# Interface edits in a minibinder against an Enterococcus DUF771 protein

The target is a DUF771 domain-containing protein from Enterococcus: MLGIDNEIVELYKKAQRDGEAVIKDRWSHGNYGCCSTRAPLIEKYRIENTETHISLYLWSNLVVDIKKSNKAAFVNQNYQATNYDQKVIDWFINQALKA

The starting design is a 94-residue minibinder: SKNAAEAMAENLAKIAVSSNLTEEEAKEIVEDILEETGLSKSKNAKELKKELKELILALASAKNVKEARIIFKFLDSFEKVLDKEMEKLEKLNQ

Here is the predicted structure of the unmutated complex.
Amino acid sequence: MLGIDNEIVELYKKAQRDGEAVIKDRWSHGNYGCCSTRAPLIEKYRIENTETHISLYLWSNLVVDIKKSNKAAFVNQNYQATNYDQKVIDWFINQALKA
Amino acid sequence: SKNAAEAMAENLAKIAVSSNLTEEEAKEIVEDILEETGLSKSKNAKELKKELKELILALASAKNVKEARIIFKFLDSFEKVLDKEMEKLEKLNQ
Repeated sequence: MLGIDNEIVELYKKAQRDGEAVIKDRWSHGNYGCCSTRAPLIEKYRIENTETHISLYLWSNLVVDIKKSNKAAFVNQNYQATNYDQKVIDWFINQALKA
Repeated sequence: SKNAAEAMAENLAKIAVSSNLTEEEAKEIVEDILEETGLSKSKNAKELKKELKELILALASAKNVKEARIIFKFLDSFEKVLDKEMEKLEKLNQ
């Protein structure tokens, strides 16, 4: 099996086609104090694909930025990645380096 | 655009897969770039290795993307320096 969800693979493909792709998710505390309380949709994953760079954001934090011309890469060592986050990061880097 | 650019891209990619790039790893990356471009034979090889190693280590320790992108620009300029050194070396071998 791949080790990452297909939604990430599709997100990358969409960013390649469209220059940018976003997946949003609800951030909820299980609040029952309001009759219509719904967690706001916030950006969970974003990939930006420009002529010169491709970038990965997790929860609106830039975690990887890769320069396409020479594969120089910034990896944000200060982001507290979960084990799954790290799999997404590793997969993203491998895809971008293949180009 | 092929020789220096290719050597840079193939070897700088190693930075992304290192979780904590050491000075020895940076030295190895630099030595590979100079060997692949033929610049290990240049009389300027020692200075080229030193400058590129410093850029690689600075990128690995960058705190944010703004710092990293400044270093990306220096790496672009350095690729052109490598191109010029390769031209010099080719003329000396005539």

The site spans several target strands, a loop and a neighbouring helix. Binder helix 1 meets target N70, I93 and L97, while helix 3 touches target A72. Helix 4 lies across the strands, where the target presents nonpolar L62 and F74 beside polar H53, D65 and K67.

All structures and binding outcomes here are computed, not measured. Residues belong to the binder unless assigned to the target.

## Helices 1 and 4 at the target's loop and strands

With E10K and F72M, predicted affinity falls sharply. E10 has no stable target contact, whereas F72 rests against target H53, K67, A72 and A73. The mutant cannot be placed reliably, so the charge reversal and the loss of the ring both remain possible causes.

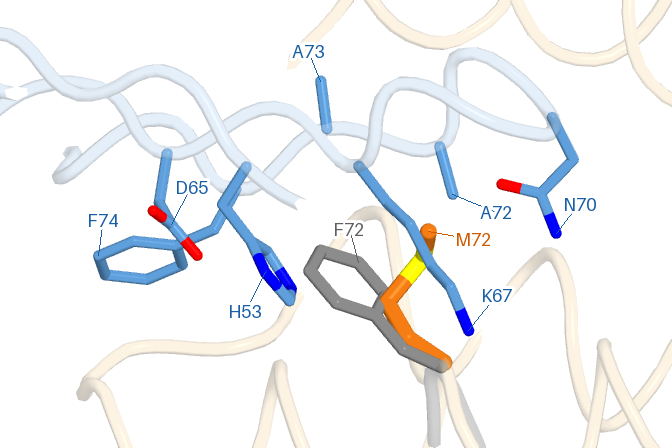
F72M is overlaid on the earlier pose, with the old side chain gray, the new one orange and target residues, including H53, K67 and A72, blue. These views use one predicted model apiece and draw its polar contacts as dashes; only those that persist from model to model count as bonds in the text.

If A9M, L12F and K63R are introduced, the prediction is severe impairment. A9 and L12 both lie against target N70, while K63 only grazes the target. No dependable complex emerges, possibly because the larger helix 1 side chains crowd the target loop.

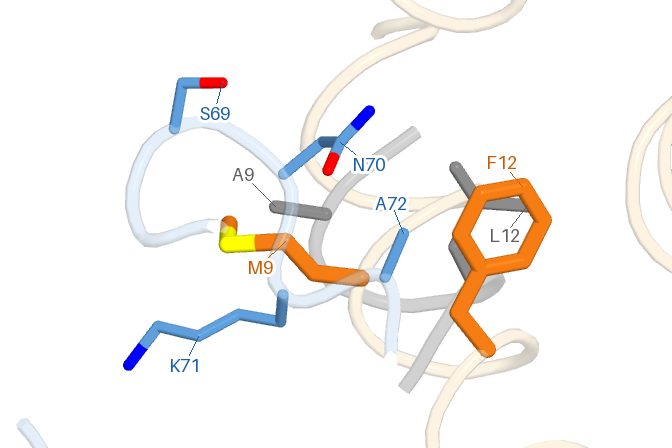
A9M and L12F are shown beside target S69, N70, K71 and A72.

Once A9S and F72M are introduced, the modelled interaction strengthens greatly, and this mutant becomes the best design so far. S9 keeps the contact with target N70 and adds target K71. M72 exchanges target H53 for target F74 while retaining its other partners, and D76 gains packing against target K67 and a hydrogen bond to target S69. Flexible methionine may settle well on the strands, but the contrast with the first mutant shows that the accompanying edit matters.

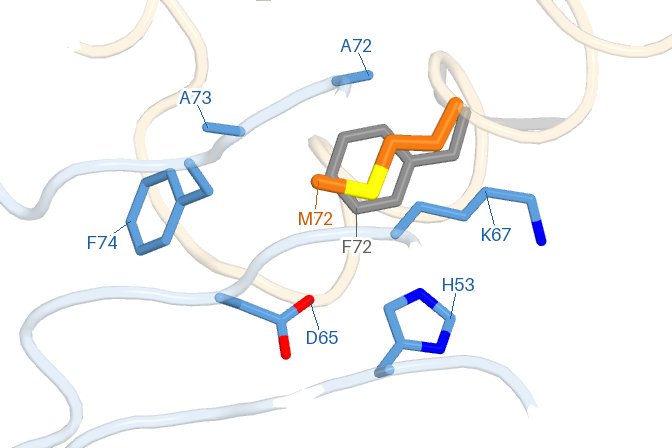
F72M is shown among target H53, K67, A72, A73 and F74.

Adding A13I and A62Y strongly disfavors predicted binding. A13 meets target L97, and A62 sits at the fringe of target F74. Both edits add bulk where space may be limited, although the mutant yields no reliable structure to confirm this.

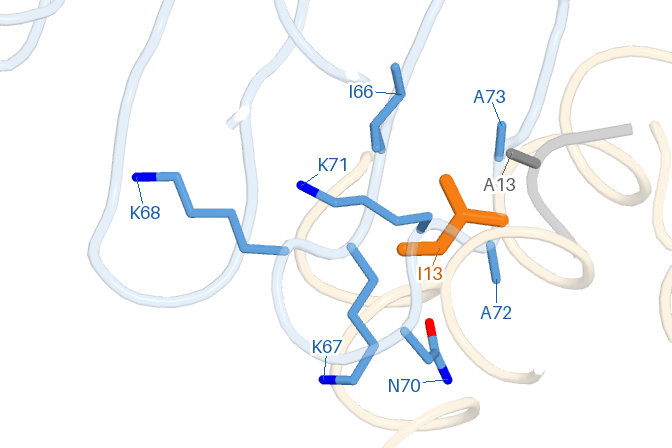
A13I is overlaid on the earlier pose near target N70, K71 and A72.

Against the best design so far, the S18H and M72L mutant is predicted to bind far worse. S18 makes no lasting contact, which directs suspicion toward position 72. Branched leucine may fit target A72, A73 and F74 less readily than methionine, but its placement is unresolved.

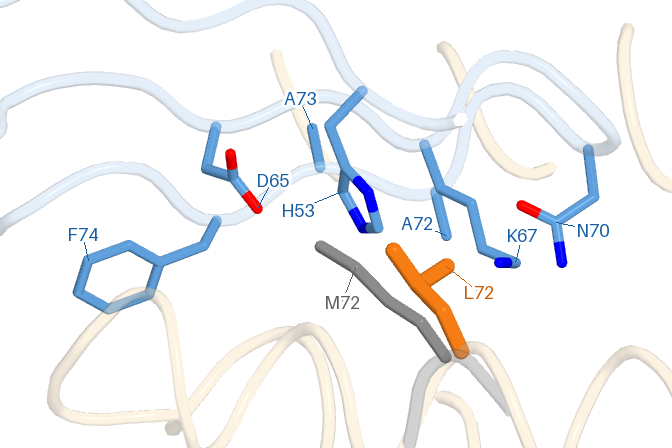
M72L is overlaid on the earlier pose by target K67, A72 and F74.

With L12N, A13M and V65H, affinity is expected to decrease. N12 replaces packing on target N70 with a hydrogen bond to its backbone and touches target K71 and A72. M13 still meets target L97, and H65 keeps valine's partners while adding a hydrogen bond to target D65. R69 gains one to target H53, but S9 loses target N70 and D76 loses its bond to target S69. The new polar contacts may not repay these losses and the cost of shedding water.

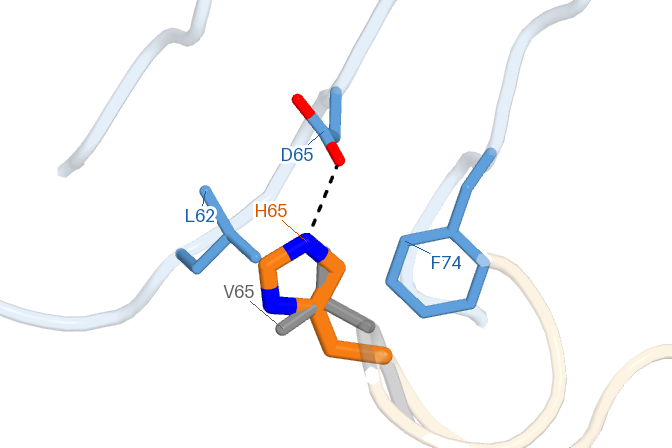
V65H is shown with target L62, D65 and F74.

If S9W, A68L and R69N are introduced, modelled binding is severely impaired, with no clear bound arrangement. Tryptophan is much larger than the serine beside target N70 and K71, and leucine enlarges the alanine facing target F74. Neutral asparagine also cannot reproduce the salt bridge from R69 to target D65. Any of these could contribute.

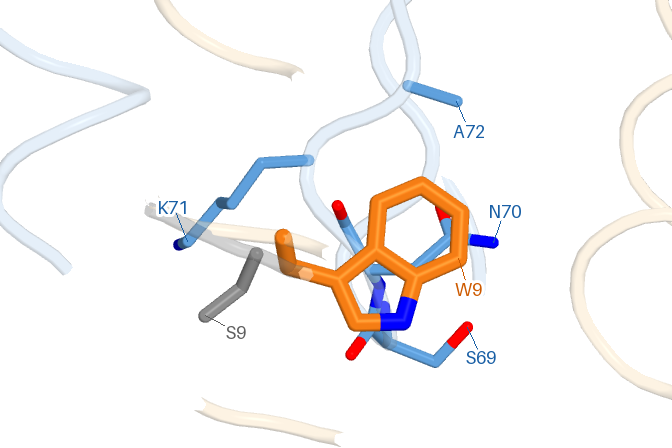
S9W is overlaid on the earlier pose beside target S69, N70 and K71.

Once A7V, A13G and K73D are introduced, the predicted interaction strengthens, and all three are carried forward in the best design so far. Position 7 stays out of contact, and G13 only brushes target K71 and L97, the latter having been alanine's packing partner. Unlike K73, D73 forms a salt bridge with target K67.

Elsewhere, S9 trades packing on target N70 for a hydrogen bond to the backbone of target S69, L12 reaches target A72, and A16 regains target I93. Better charge pairing and a resettled helix 1 are both plausible explanations, and no single edit can be credited.

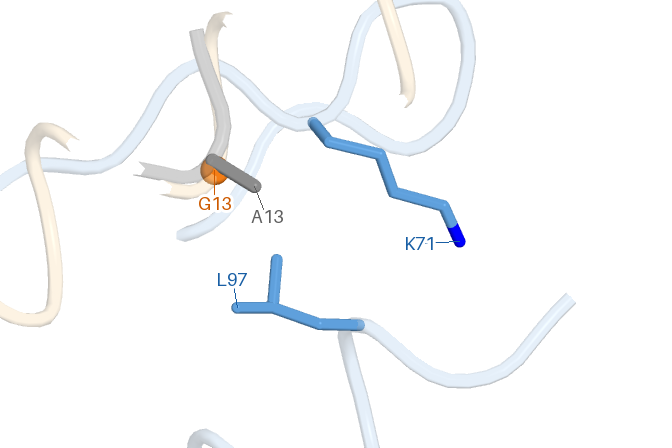
A13G is shown with target K71 and L97.

## Helix 4 and its neighbours around target D65 and K67

The M72K and D76L edits strongly disfavor predicted binding, leaving the binder's position uncertain. M72 covers a largely nonpolar patch, while D76 pairs with target K67 and hydrogen-bonds to target S69 and N70. The edits remove an acid and add a positive charge near that lysine, probably spoiling the charge match.

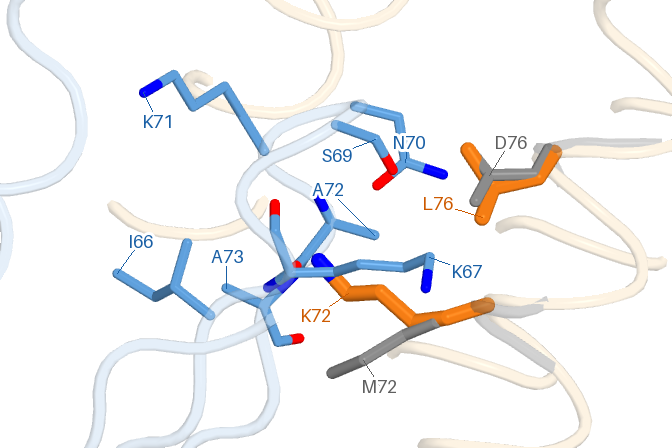
M72K and D76L are overlaid on the earlier pose around target K67, S69 and A72.

Compared with the best design so far, the A62I, V65P and M72S mutant has far worse computed binding. Its contacts cannot be assigned. Serine is probably too short to cover methionine's patch, proline may disturb the fit against target L62, D65 and F74, and isoleucine adds bulk nearby.

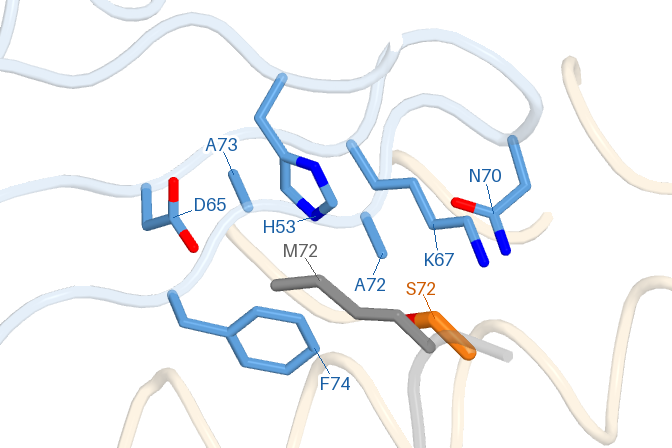
M72S is shown among target K67, A72, A73 and F74.

With L12D and R69L, predicted affinity drops steeply, and no trustworthy complex forms. Aspartate puts a charge where L12 lies against target N70 and A72, while leucine removes the charge that pairs with target D65. Each edit appears to give its position the opposite of the chemistry that suits it.

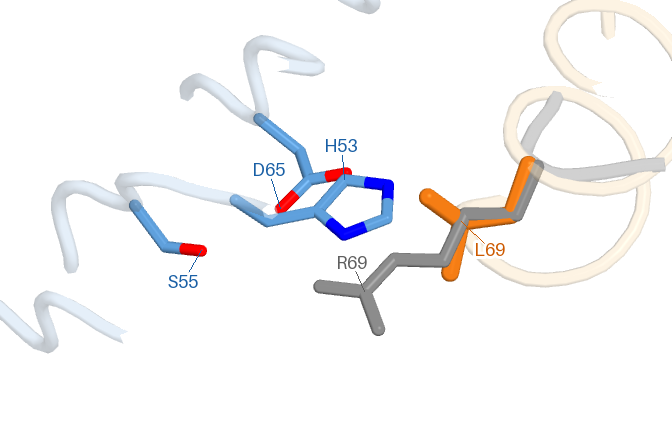
R69L is overlaid on the earlier pose beside target H53, S55 and D65.

If L12H and D76Y are introduced, the forecast is a large loss of binding. Histidine makes the contact with target A72 more polar, and tyrosine cannot replace the salt bridge to target K67. Without a settled model of the mutant, either explanation is tentative.

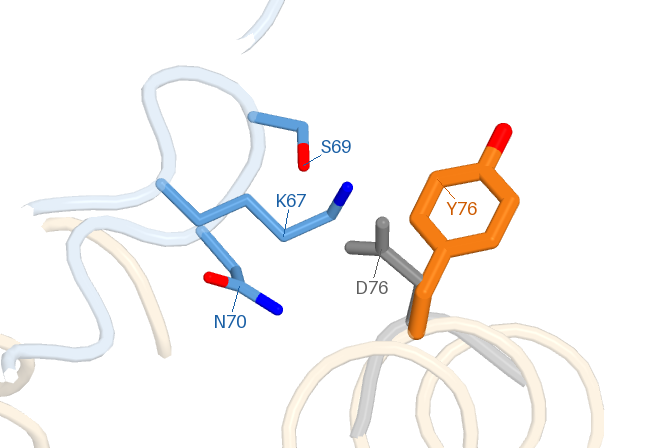
D76Y is overlaid on the earlier pose near target K67, S69 and N70.

Once R69Y, M72Q and D73P are introduced, the modelled interaction weakens greatly and its geometry becomes uncertain. The edits remove charged partners of target D65 and K67 and put an amide on methionine's patch. Proline, which lacks a backbone hydrogen-bond donor, may also distort helix 4.

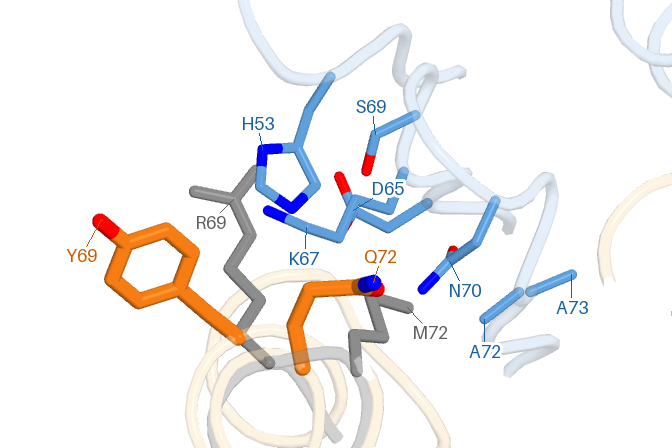
M72Q and R69Y are overlaid on the earlier pose by target H53, D65 and K67.

Together, A68E and D76A weigh heavily against predicted binding. Glutamate brings a charge to the spot where A68 touches the ring of target F74, and alanine cannot make the polar side-chain contacts of D76. Both seem costly, though the new contacts are unknown.

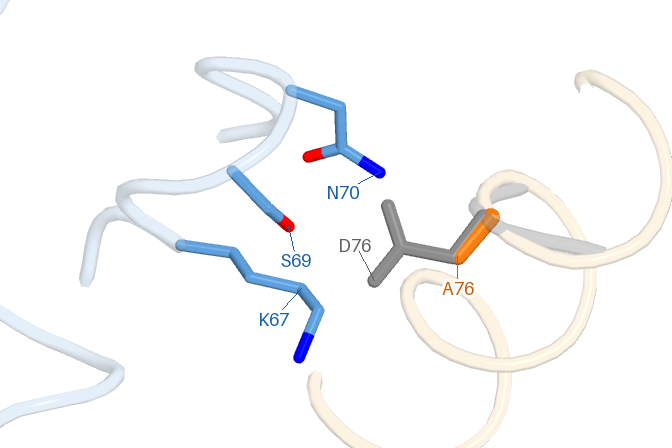
D76A is overlaid on the earlier pose facing target K67, S69 and N70.

## The helix 1 edge and the strand face

Set against the best design so far, the S9R, K63L and D76Q mutant is predicted to bind far more weakly. It has no well-defined placement. K63 is peripheral, so likelier causes are a long arginine where S9 bonds to the backbone of target S69, and a neutral glutamine opposite target K67.

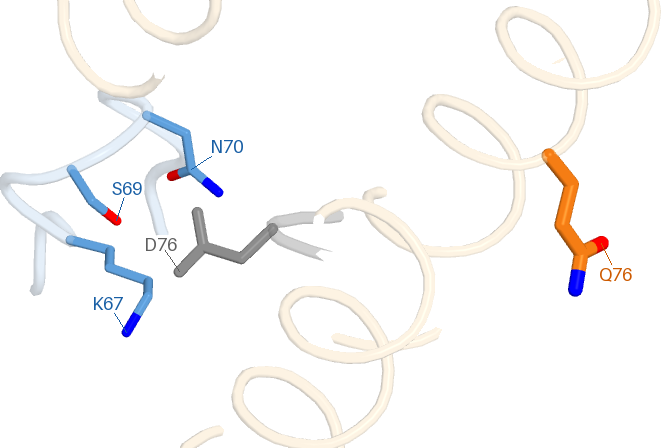
D76Q is overlaid on the earlier pose with target K67, S69 and N70.

With S9L and M72D, affinity is expected to fall sharply. Leucine lacks the hydroxyl that suits the target loop, and aspartate is short and costly to bury against target A72 and F74. These are inferences from the old contacts, since the mutant's are undetermined.

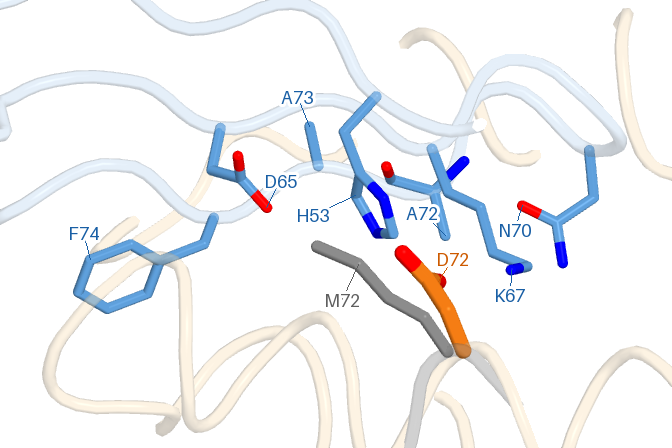
M72D is overlaid on the earlier pose among target K67, A72 and F74.

If A16K and M72V are introduced, computed binding suffers badly, and no convincing arrangement is found. Lysine brings length and charge to where A16 meets nonpolar target I93. Valine remains hydrophobic, but may lack methionine's reach and is less favorable in a helix.

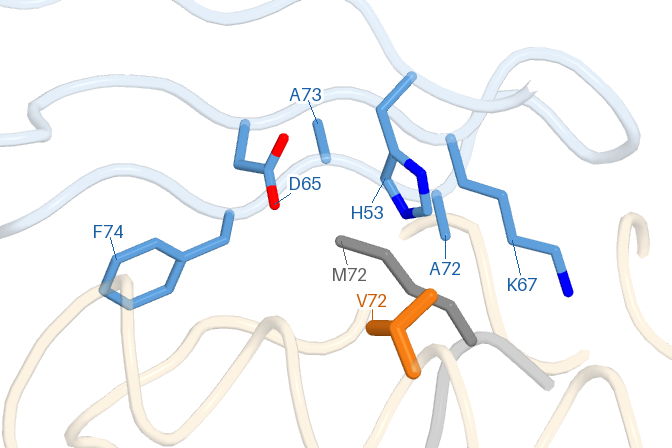
M72V is shown with target K67, A72, A73 and F74.

Once S9E, L59I and R69Y are introduced, the predicted interaction weakens greatly, leaving the fit unresolved. Glutamate cannot donate a hydrogen bond as serine can near target S69, isoleucine reshapes the contact with target A72, and tyrosine forfeits the salt bridge to target D65. Their effects cannot be separated.

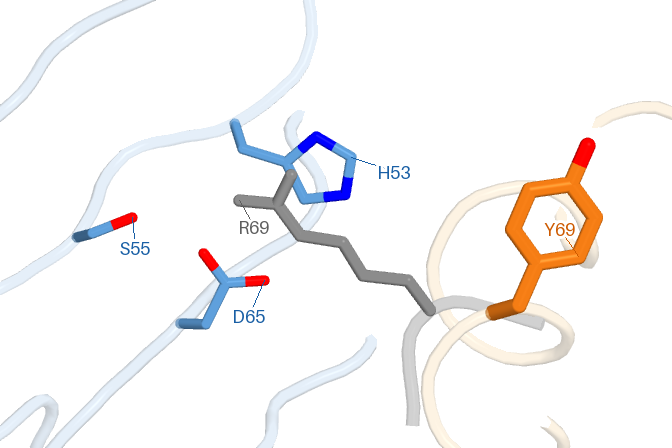
R69Y is overlaid on the earlier pose next to target H53, S55 and D65.

## The whole interface

The best design overall carries A7V, A9S, A13G, F72M and K73D and is predicted to bind far better than the start, with a confidently modelled interface: SKNAAEVMSENLGKIAVSSNLTEEEAKEIVEDILEETGLSKSKNAKELKKELKELILALASAKNVKEARIIMDFLDSFEKVLDKEMEKLEKLNQ

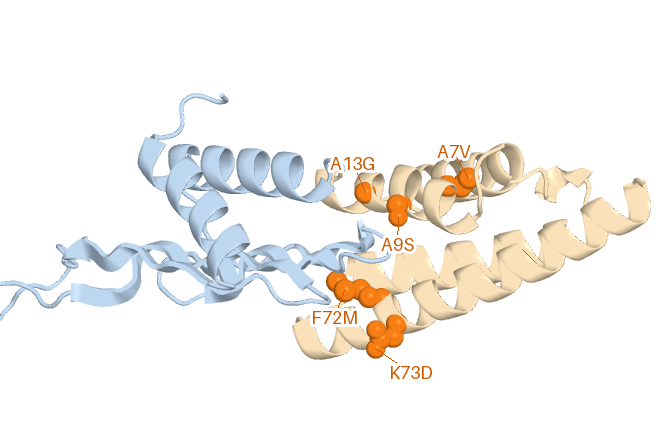
The final complex shows the target in pale blue and the binder in pale orange, with side chains that differ from the start as orange spheres.

The predictions favor a helix 4 that combines nonpolar packing with matched charges. Methionine at 72 covers target K67, A72, A73 and F74, supported by compact V65 and A68 around target F74. Arginine at 69 pairs with target D65, and aspartates at 73 and 76 pair with target K67. On helix 1, they favor serine at 9 against the target loop and small residues at 13 and 16 facing the target helix. Leucines at 12 and 59 meet target A72.

The predictions argue against bulk at 9 and 13, polar replacements at 12, charge at 16 or 68, branched or polar residues at 72, proline in helix 4, and loss of charge at 69 or 76. Because every mutant combines edits, each of these positional preferences remains an inference.